User: How can a binder grip a surface where greasy leucines lie among charged glutamates, a histidine and an arginine? The site is on a TraR/DksA C4-type zinc finger protein from Thaumasiovibrio, and the design is a 94-residue minibinder.

Target: MKIIAARQDALVERIEGEFAHKRQQLEHQLVRECEGTLSPKQFADTEELILLGQHSLNSHTRELALRVERLDAAMCARRIGMYGLCADCEETIPLYDLEIDPAEPRCFECRCKHLHNEMQW

Starting binder: MDRFREILERYRDDPEAAADELFDEMERDEEGRELQREWDRDKRRLPPGEREAVDRLLERLAEYREQRYSERQRELLRRLMQAQLRQIRRQLDR

This is the structural model for those sequences.
């Protein structure tokens, strides 16, 4: 199933809005945690913020970094014409799932496989 | 833990130099691995939450050895570690 252009635009707009907000939050957390040894100018791009956030001792900051990473990946997928396709198998992600989380990277089947592997039940 | 504290004391007013020393020891020689083993023995002296923070720092340093970071990435991570080392030192100084 292909997402119609108007619906895709609305979903991506939600991604971009959340990305701007969450990226700013992540930046503020890292500046605070670095006690003034880093400035906003030193965070040249999103990849650097994600890297630093993933190494934070603060769990909230790590969660922000993961969310920013997922949002960034969805924006990249849009730019290369792959938004809405599963990152693992390239099947279409159901619109229902994208309306719940526009940055969802996996179809239901691959999401179940991924979640099962992480839980290691 | 004597080695970890010696580094922090030697570079008391220079957290960047302390971070450089720890990166080099954790990355390149057996002394860095011994520092981590000594911490594993001594960390029970800290409250559980602070213990977890130090564990994560040491875990990230060990991951640094396993991954290739660019020089800019290393610089950014080093500055983050400066702040983290100050926090850990305050916990150890009592």
């Amino acid at each position: 199933m292909k997402i119609i252009a108007a619906r895709q635009d609305a979903l991506v707009e939600r991604i971009e809005g959340e990305f701007a907000h969450k990226r700013q939050q992540l930046e503020h957390q890292l500046v605070r945690e670095c006690e003034g040894t880093l400035s906003p100018k030193q965070f040249a791009d999103t990849e650097e913020l994600i890297l630093l956030g993933q190494h934070s001792l603060n769990s909230h900051t790590r969660e922000l970094a993961l969310r920013v990473e997922r949002l960034d990946a969805a924006m990249c997928a849009r730019r290369i014409g792959m938004y809405g396709l599963c990152a693992d198998c390239e099947e279409t992600i159901p619109l229902y799932d994208l309306e719940i989380d526009p940055a969802e990277p996996r179809c239901f089947e691959c999401r179940c496989k991924h979640l099962h592997n992480e839980m290691q039940w | 833990m004597d080695r970890f504290r010696e580094i922090l004391e030697r570079y008391r007013d220079d957290p960047e130099a302390a971070a450089d020393e720890l990166f080099d020891e954790m990355e390149r020689d057996e002394e860095g691995r011994e520092l981590q083993r000594e911490w594993d023995r001594d960390k029970r002296r800290l409250p559980p939450g602070e213990r977890e923070a130090v564990d994560r720092l040491l875990e990230r340093l060990a991951e640094y050895r396993e991954q290739r970071y660019s020089e800019r990435q290393r610089e950014l991570l080093r500055r983050l570690m400066q702040a983290q080392l100050r926090q850990i030192r305050r916990q150890l100084d009592r």

Model: It must cover the leucines while leaving polar groups either a partner or access to water. Initially, binder helix 5 lays L76, L77 and L80 across target L51, L52 and H55, flanked by salt bridges from binder R72 to target E48 and binder R90 to target E35. All structures and binding effects here are computed, not measured. Each variant is built on and compared with the best so far, the working design.

User: What does R72→K + L77→F do?

Model: It is predicted to destabilize the complex. In helix 5, binder R72 pairs with target E48 and hydrogen-bonds to the target Q42 backbone, while binder L77 rests against target L51 and H55. The variant cannot be placed reliably, so its contacts are unknown, and neither mutation can be blamed alone.

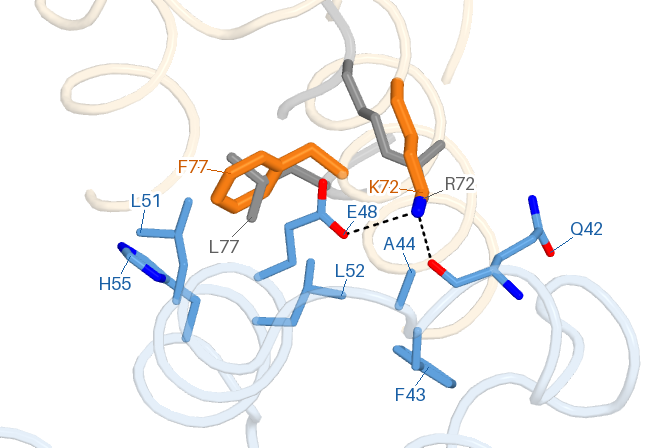
R72→K + L77→F near target Q42, E48, L51 and H55, with old side chains gray, new ones orange and target residues blue. Throughout, dashed lines are the polar contacts of just the one model drawn; the text counts only contacts that most of the models share.

User: And L77→R alone?

Model: The calculation disfavors it. No dependable pose emerges, but putting a charge where leucine covers target L51 plausibly spoils a nonpolar contact.

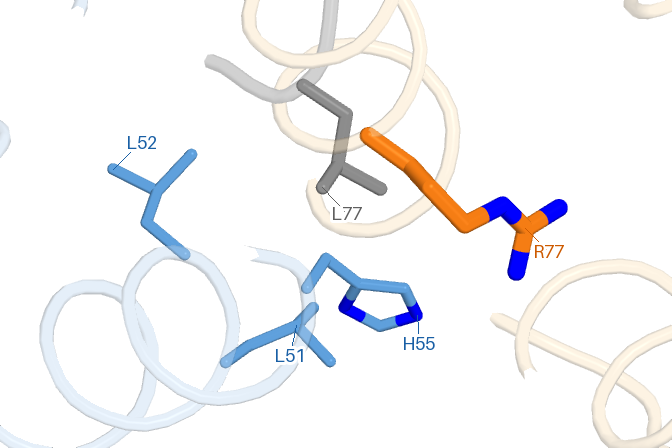
L77→R beside target L51, L52 and H55.

User: What about E25→I + R72→N?

Model: This pair is predicted to stabilize the complex and becomes the working design. Binder position 25, in helix 2, has no lasting target contact in either form. Binder N72 hydrogen-bonds to target E48, giving up arginine's salt bridge and its bond to target Q42. These contacts do not explain the gain, which could come from either mutation.

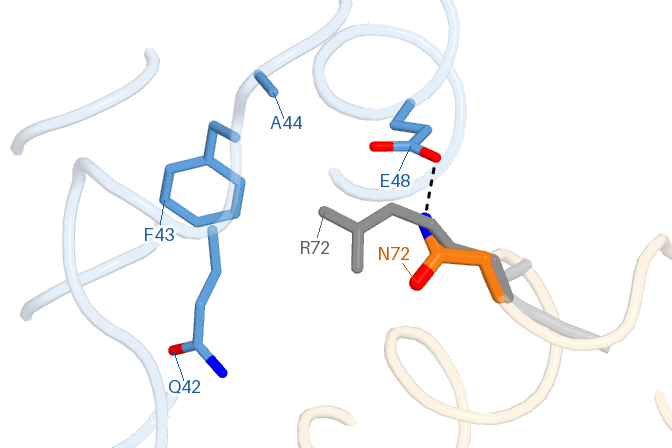
R72→N with target Q42, F43, A44 and E48.

User: How does L57→M + R86→Q fare?

Model: It is disfavored by the calculation. Binder L57 in helix 4 only grazes the target's own L57, and binder R86 in helix 5 brushes target E35 and T37. Losing a positive charge near that glutamate might matter, but there is no trustworthy pose, and the effects are not separated.

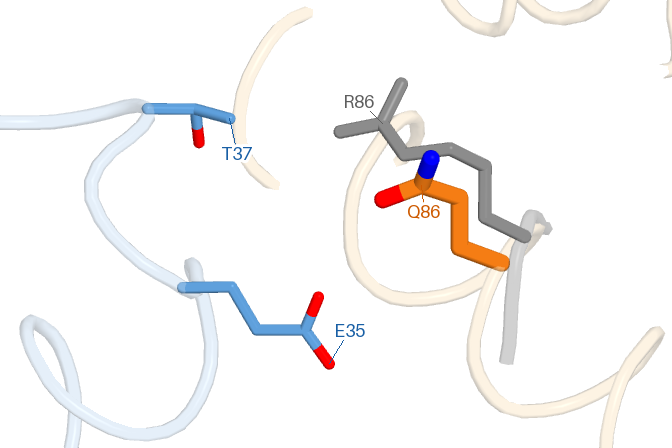
R86→Q near target E35 and T37.

User: What happens with R60→Q?

Model: The calculation favors it, and it joins the working design. Binder R60, in helix 4, lies against target H55. Glutamine keeps that contact and adds a hydrogen bond to the histidine's backbone, suggesting that a shorter, neutral amide fits this spot better.

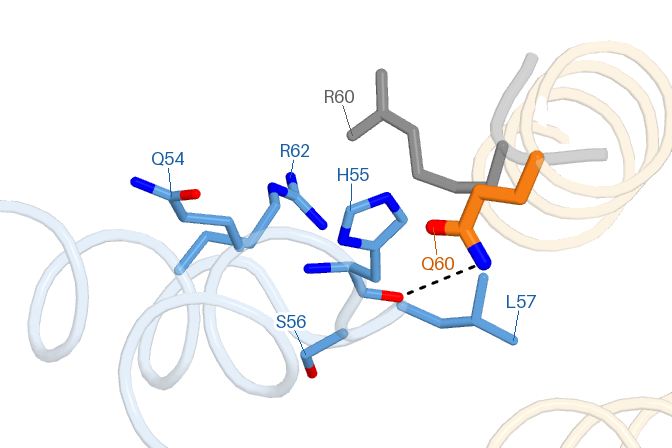
R60→Q with target H55, S56, L57 and R62.

User: And Q60→L at the same position?

Model: That is predicted to destabilize the complex greatly, so Q60 stays. Leucine still touches target H55, but its side chain cannot hydrogen-bond to the backbone. Elsewhere, binder E63 gains a bond to target H55, and binder R79 leaves target T37 for Q42. Since both arginine and glutamine offer polar tips, the position probably suits polarity as well as contact.

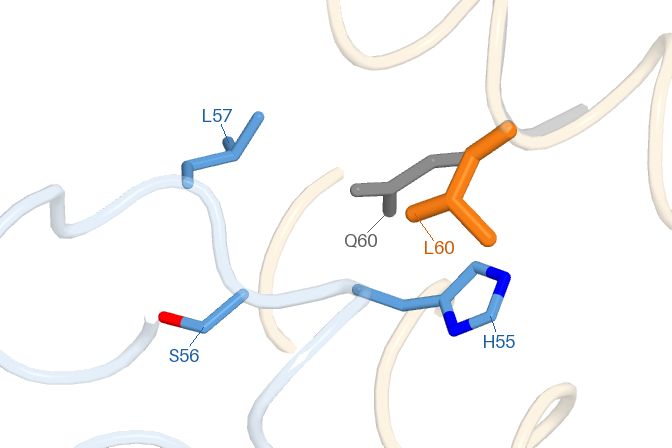
Q60→L beside target H55, S56 and L57.

User: What does M81→K do?

Model: It is strongly disfavored by the calculation. Binder M81 sits in helix 5 without a persistent target contact, and the variant has no reliable placement. The contacts offer no explanation, though methionine may support the binder's own fold in a way charged lysine cannot.

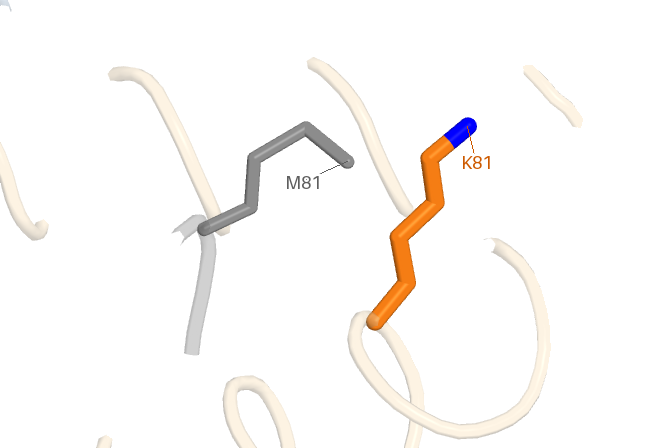
M81→K laid onto the earlier design's pose, with no target residue close enough to draw.

User: How about Y69→T?

Model: A large destabilization is predicted. From the loop before helix 5, binder Y69 leans on target L51 and hydrogen-bonds to target H55. Threonine maintains neither contact. It also carries a hydroxyl, but apparently lacks the reach and broad surface that the ring provides.

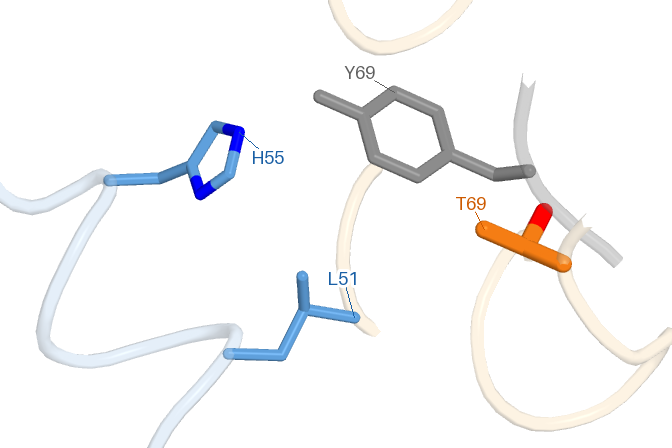
Y69→T with target L51 and H55.

User: What comes of L57→T + A83→R?

Model: The calculation strongly disfavors the pair. Binder L57 only skims target L57, whereas binder A83, in helix 5, fits against target C34 and E35. Arginine might crowd that spot, or threonine might weaken helix 4. With no credible pose, both remain guesses.

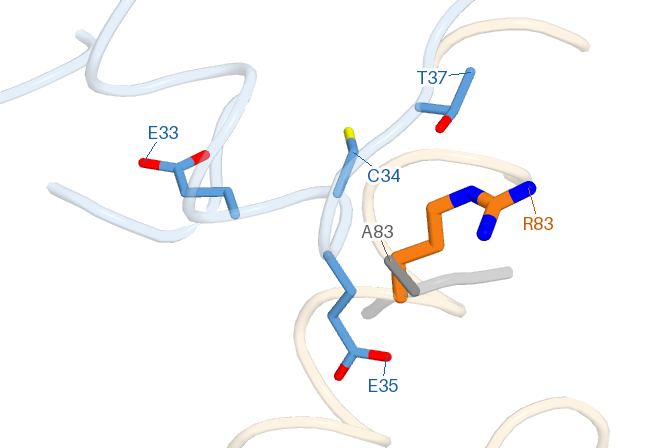
A83→R near target E33, C34, E35 and T37.

User: And A19→L?

Model: It is predicted to stabilize the complex and is carried forward. Neither residue at this helix 2 position holds a contact with the target. Yet binder R86 gains a hydrogen bond to the target E35 backbone, and binder Q87 gains bonds to target E35 and the E33 backbone. The effect looks indirect, perhaps from leucine filling space within the binder and adjusting helix 5.

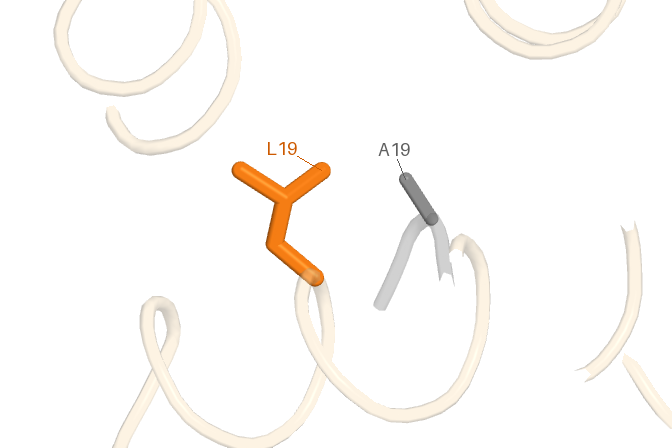
A19→L with the old binder laid onto the new pose and no target residue near enough to draw.

User: What about M81→K + Q84→N?

Model: This variant is heavily disfavored by the calculation. Binder Q84, in helix 5, bonds to the target H55 backbone and touches target L57, while binder M81 has no steady partner. The new contacts cannot be modelled with confidence. Asparagine may be too short, but M81→K is already costly alone in an earlier design, so the share of Q84→N is unknown.

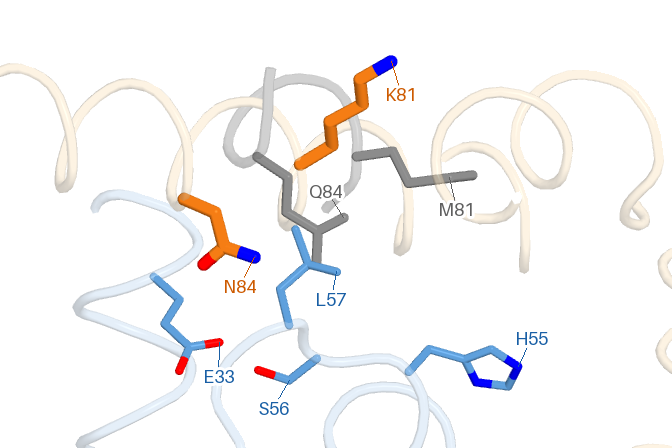
M81→K + Q84→N with target E33, H55, S56 and L57.

User: How does L80→F compare?

Model: Predicted stability is about unchanged, and the working design keeps leucine. Binder L80, in helix 5, contacts target L52 and H55. Phenylalanine retains those and also reaches target L30, E33, C34 and S56. There seems to be room for a ring, but touching more residues brings no clear computed benefit.

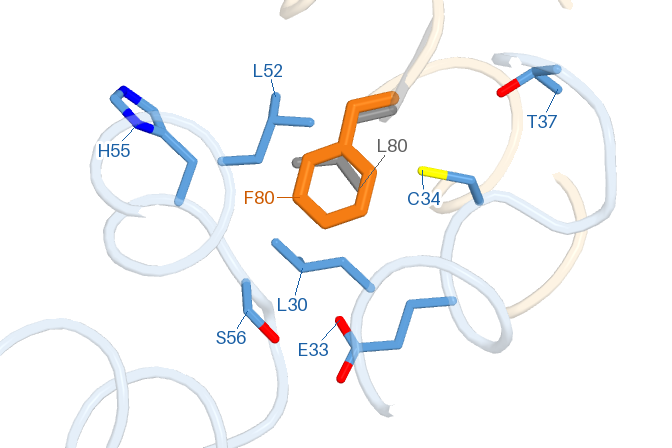
L80→F among target L30, E33, C34, L52, H55 and S56.

User: What does N72→R + M81→K give?

Model: It is predicted to destabilize the complex severely. Binder N72 by now only brushes target E48, and arginine restores the salt bridge there and the bond to the target Q42 backbone. Binder K81 grazes target H55, while binder R86 loses its bond to the target E35 backbone. The restored contacts are not enough to carry the pair.

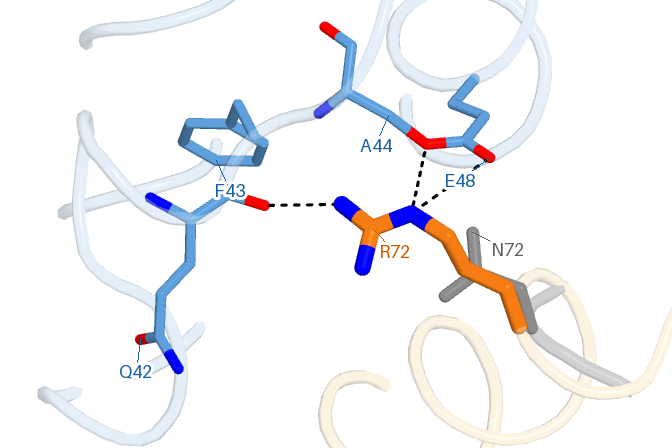
N72→R near target Q42, F43, A44 and E48.

User: And M81→K by itself on this working design?

Model: The calculation again strongly disfavors it. Lysine makes glancing contact with target H55, where methionine has no steady one, and the bond from binder R86 to the target E35 backbone disappears. This mutation could therefore account for both paired losses without help from Q84→N or N72→R. A disturbance in how helix 5 sits is a plausible cause.

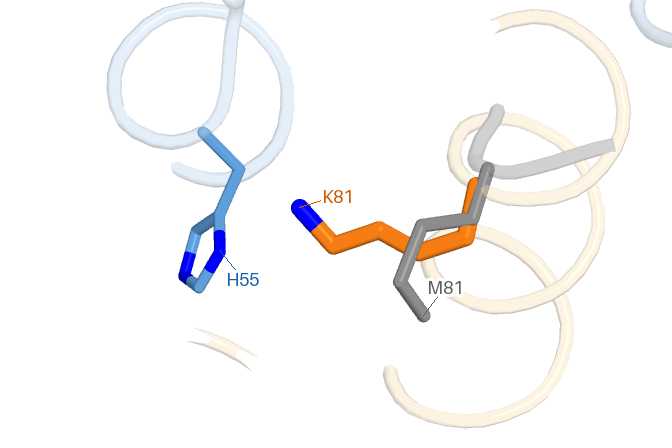
M81→K beside target H55.

User: What happens with L77→A + R79→K?

Model: Together they are predicted to destabilize the complex greatly. In helix 5, binder A77 gives up target L51 and H55 and scarcely reaches L52. Binder K79 keeps target L38 but loses arginine's contact and backbone hydrogen bond with target T37. Binder Y69, R86 and Q87 also lose hydrogen bonds, although binder N72 gains one to target E48 and binder L76 meets target L52. Lost nonpolar coverage may contribute, but neither mutation is isolated.

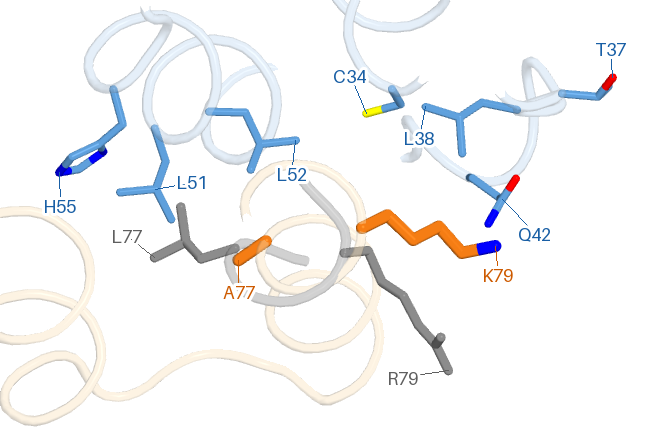
L77→A + R79→K with target T37, L38, L51, L52 and H55.

User: How about L76→F + L77→F?

Model: The pair is strongly disfavored by the calculation. Binder L76, in helix 5, nestles against target L38, Q42 and E48, and binder L77 against target L51 and H55. The variant yields no dependable pose. Both rings preserve nonpolar character, so their size or shape is the likelier problem.

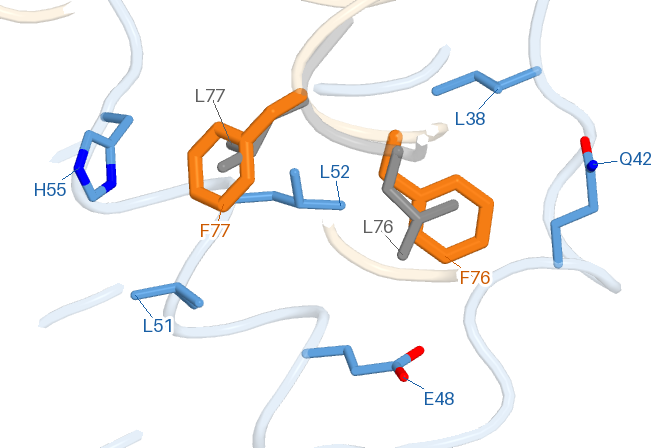
L76→F + L77→F near target L38, Q42, E48, L51 and H55.

User: What does R90→N do?

Model: It is predicted to destabilize the complex. Binder R90, late in helix 5, forms a salt bridge with target E35, whereas asparagine holds no contact. Binder R86 also loses its salt bridge to that glutamate and binder Q87 lets go of it, though binder N72 gains a bond to target E48. The long, positive side chain seems to organize a network around target E35.

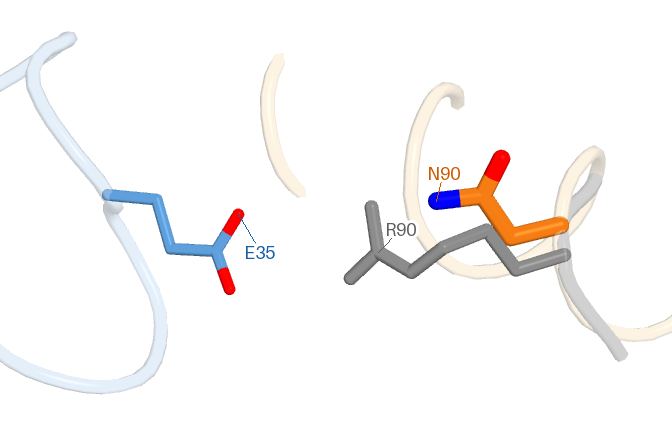
R90→N with target E35.

User: And L57→F?

Model: The calculation is essentially indifferent, so leucine stays. Either side chain on binder helix 4 only grazes target L57, suggesting that the extra bulk adds little at this edge of the interface.

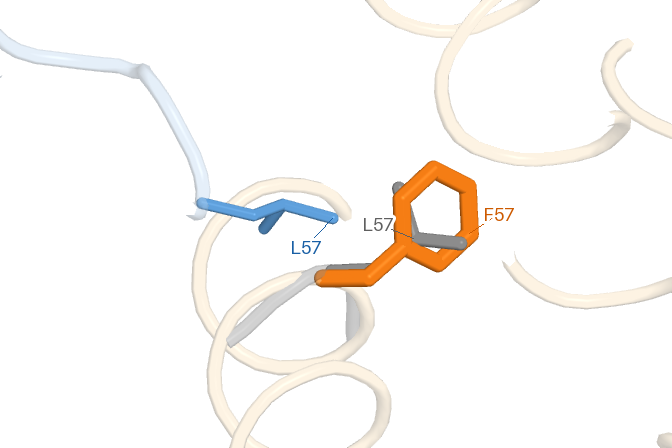
Binder L57→F beside target L57.

User: What about R56→K?

Model: It leaves predicted stability about the same and is not adopted. Binder R56, in helix 4, touches target L57 and R62, close to the latter's positive charge. Lysine keeps the target L57 contact and loses the other, while binder Y69 settles against target H55. The like charges remain near each other, so any repulsion probably persists.

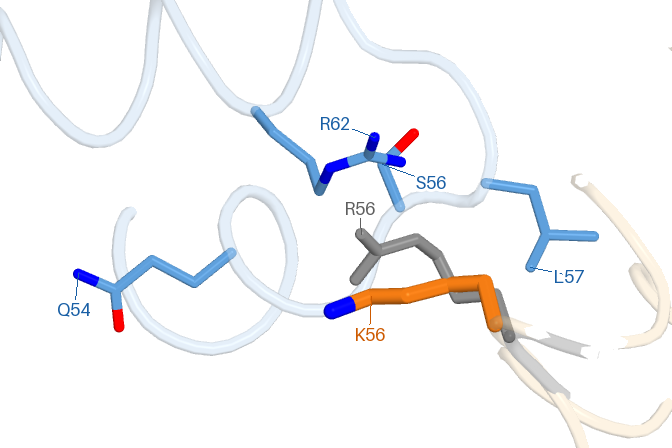
R56→K near target Q54, S56, L57 and R62.

User: Which design comes out best overall?

Model: The one carrying A19→L + E25→I + R60→Q + R72→N. The calculation strongly favors it over the start, and its interface is modelled with confidence.

Final binder: MDRFREILERYRDDPEAALDELFDIMERDEEGRELQREWDRDKRRLPPGEREAVDRLLEQLAEYREQRYSENQRELLRRLMQAQLRQIRRQLDR

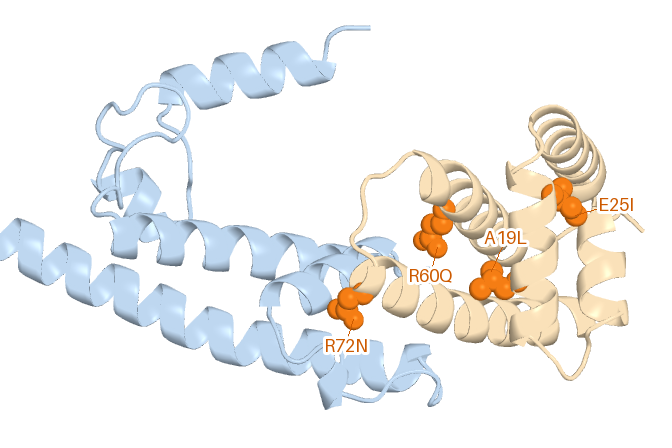
The whole final complex, with the target pale blue, the binder pale orange and side chains that differ from the start as orange spheres.

User: So what does this target want from a binder?

Model: The predictions favor a helix with a nonpolar middle and polar partners around it. Binder L76, L77 and L80 cover target L38, L51, L52 and H55, with binder Y69 supplying both a ring and a hydrogen bond. Binder R79 holds target T37, small A83 fits against target C34, and binder Q84 and I88 meet target L57, though none of these four is tested alone. Target E35 appears to want long, positive or hydrogen-bonding partners, supplied by binder R86, Q87 and R90.

At binder position 60, glutamine is favored beside target H55, although its backbone hydrogen bond does not persist in the final model. Away from the interface, the predictions favor binder L19 and M81, while I25 is supported only together with N72 at the rim. Phenylalanine at binder 57 or 80 and lysine at 56 are tolerated without clear gain.

In the binder, the predictions argue against arginine at 77, lysine at 81, leucine at 60, short replacements for Y69 or R90, and phenylalanines at 76 and 77 together.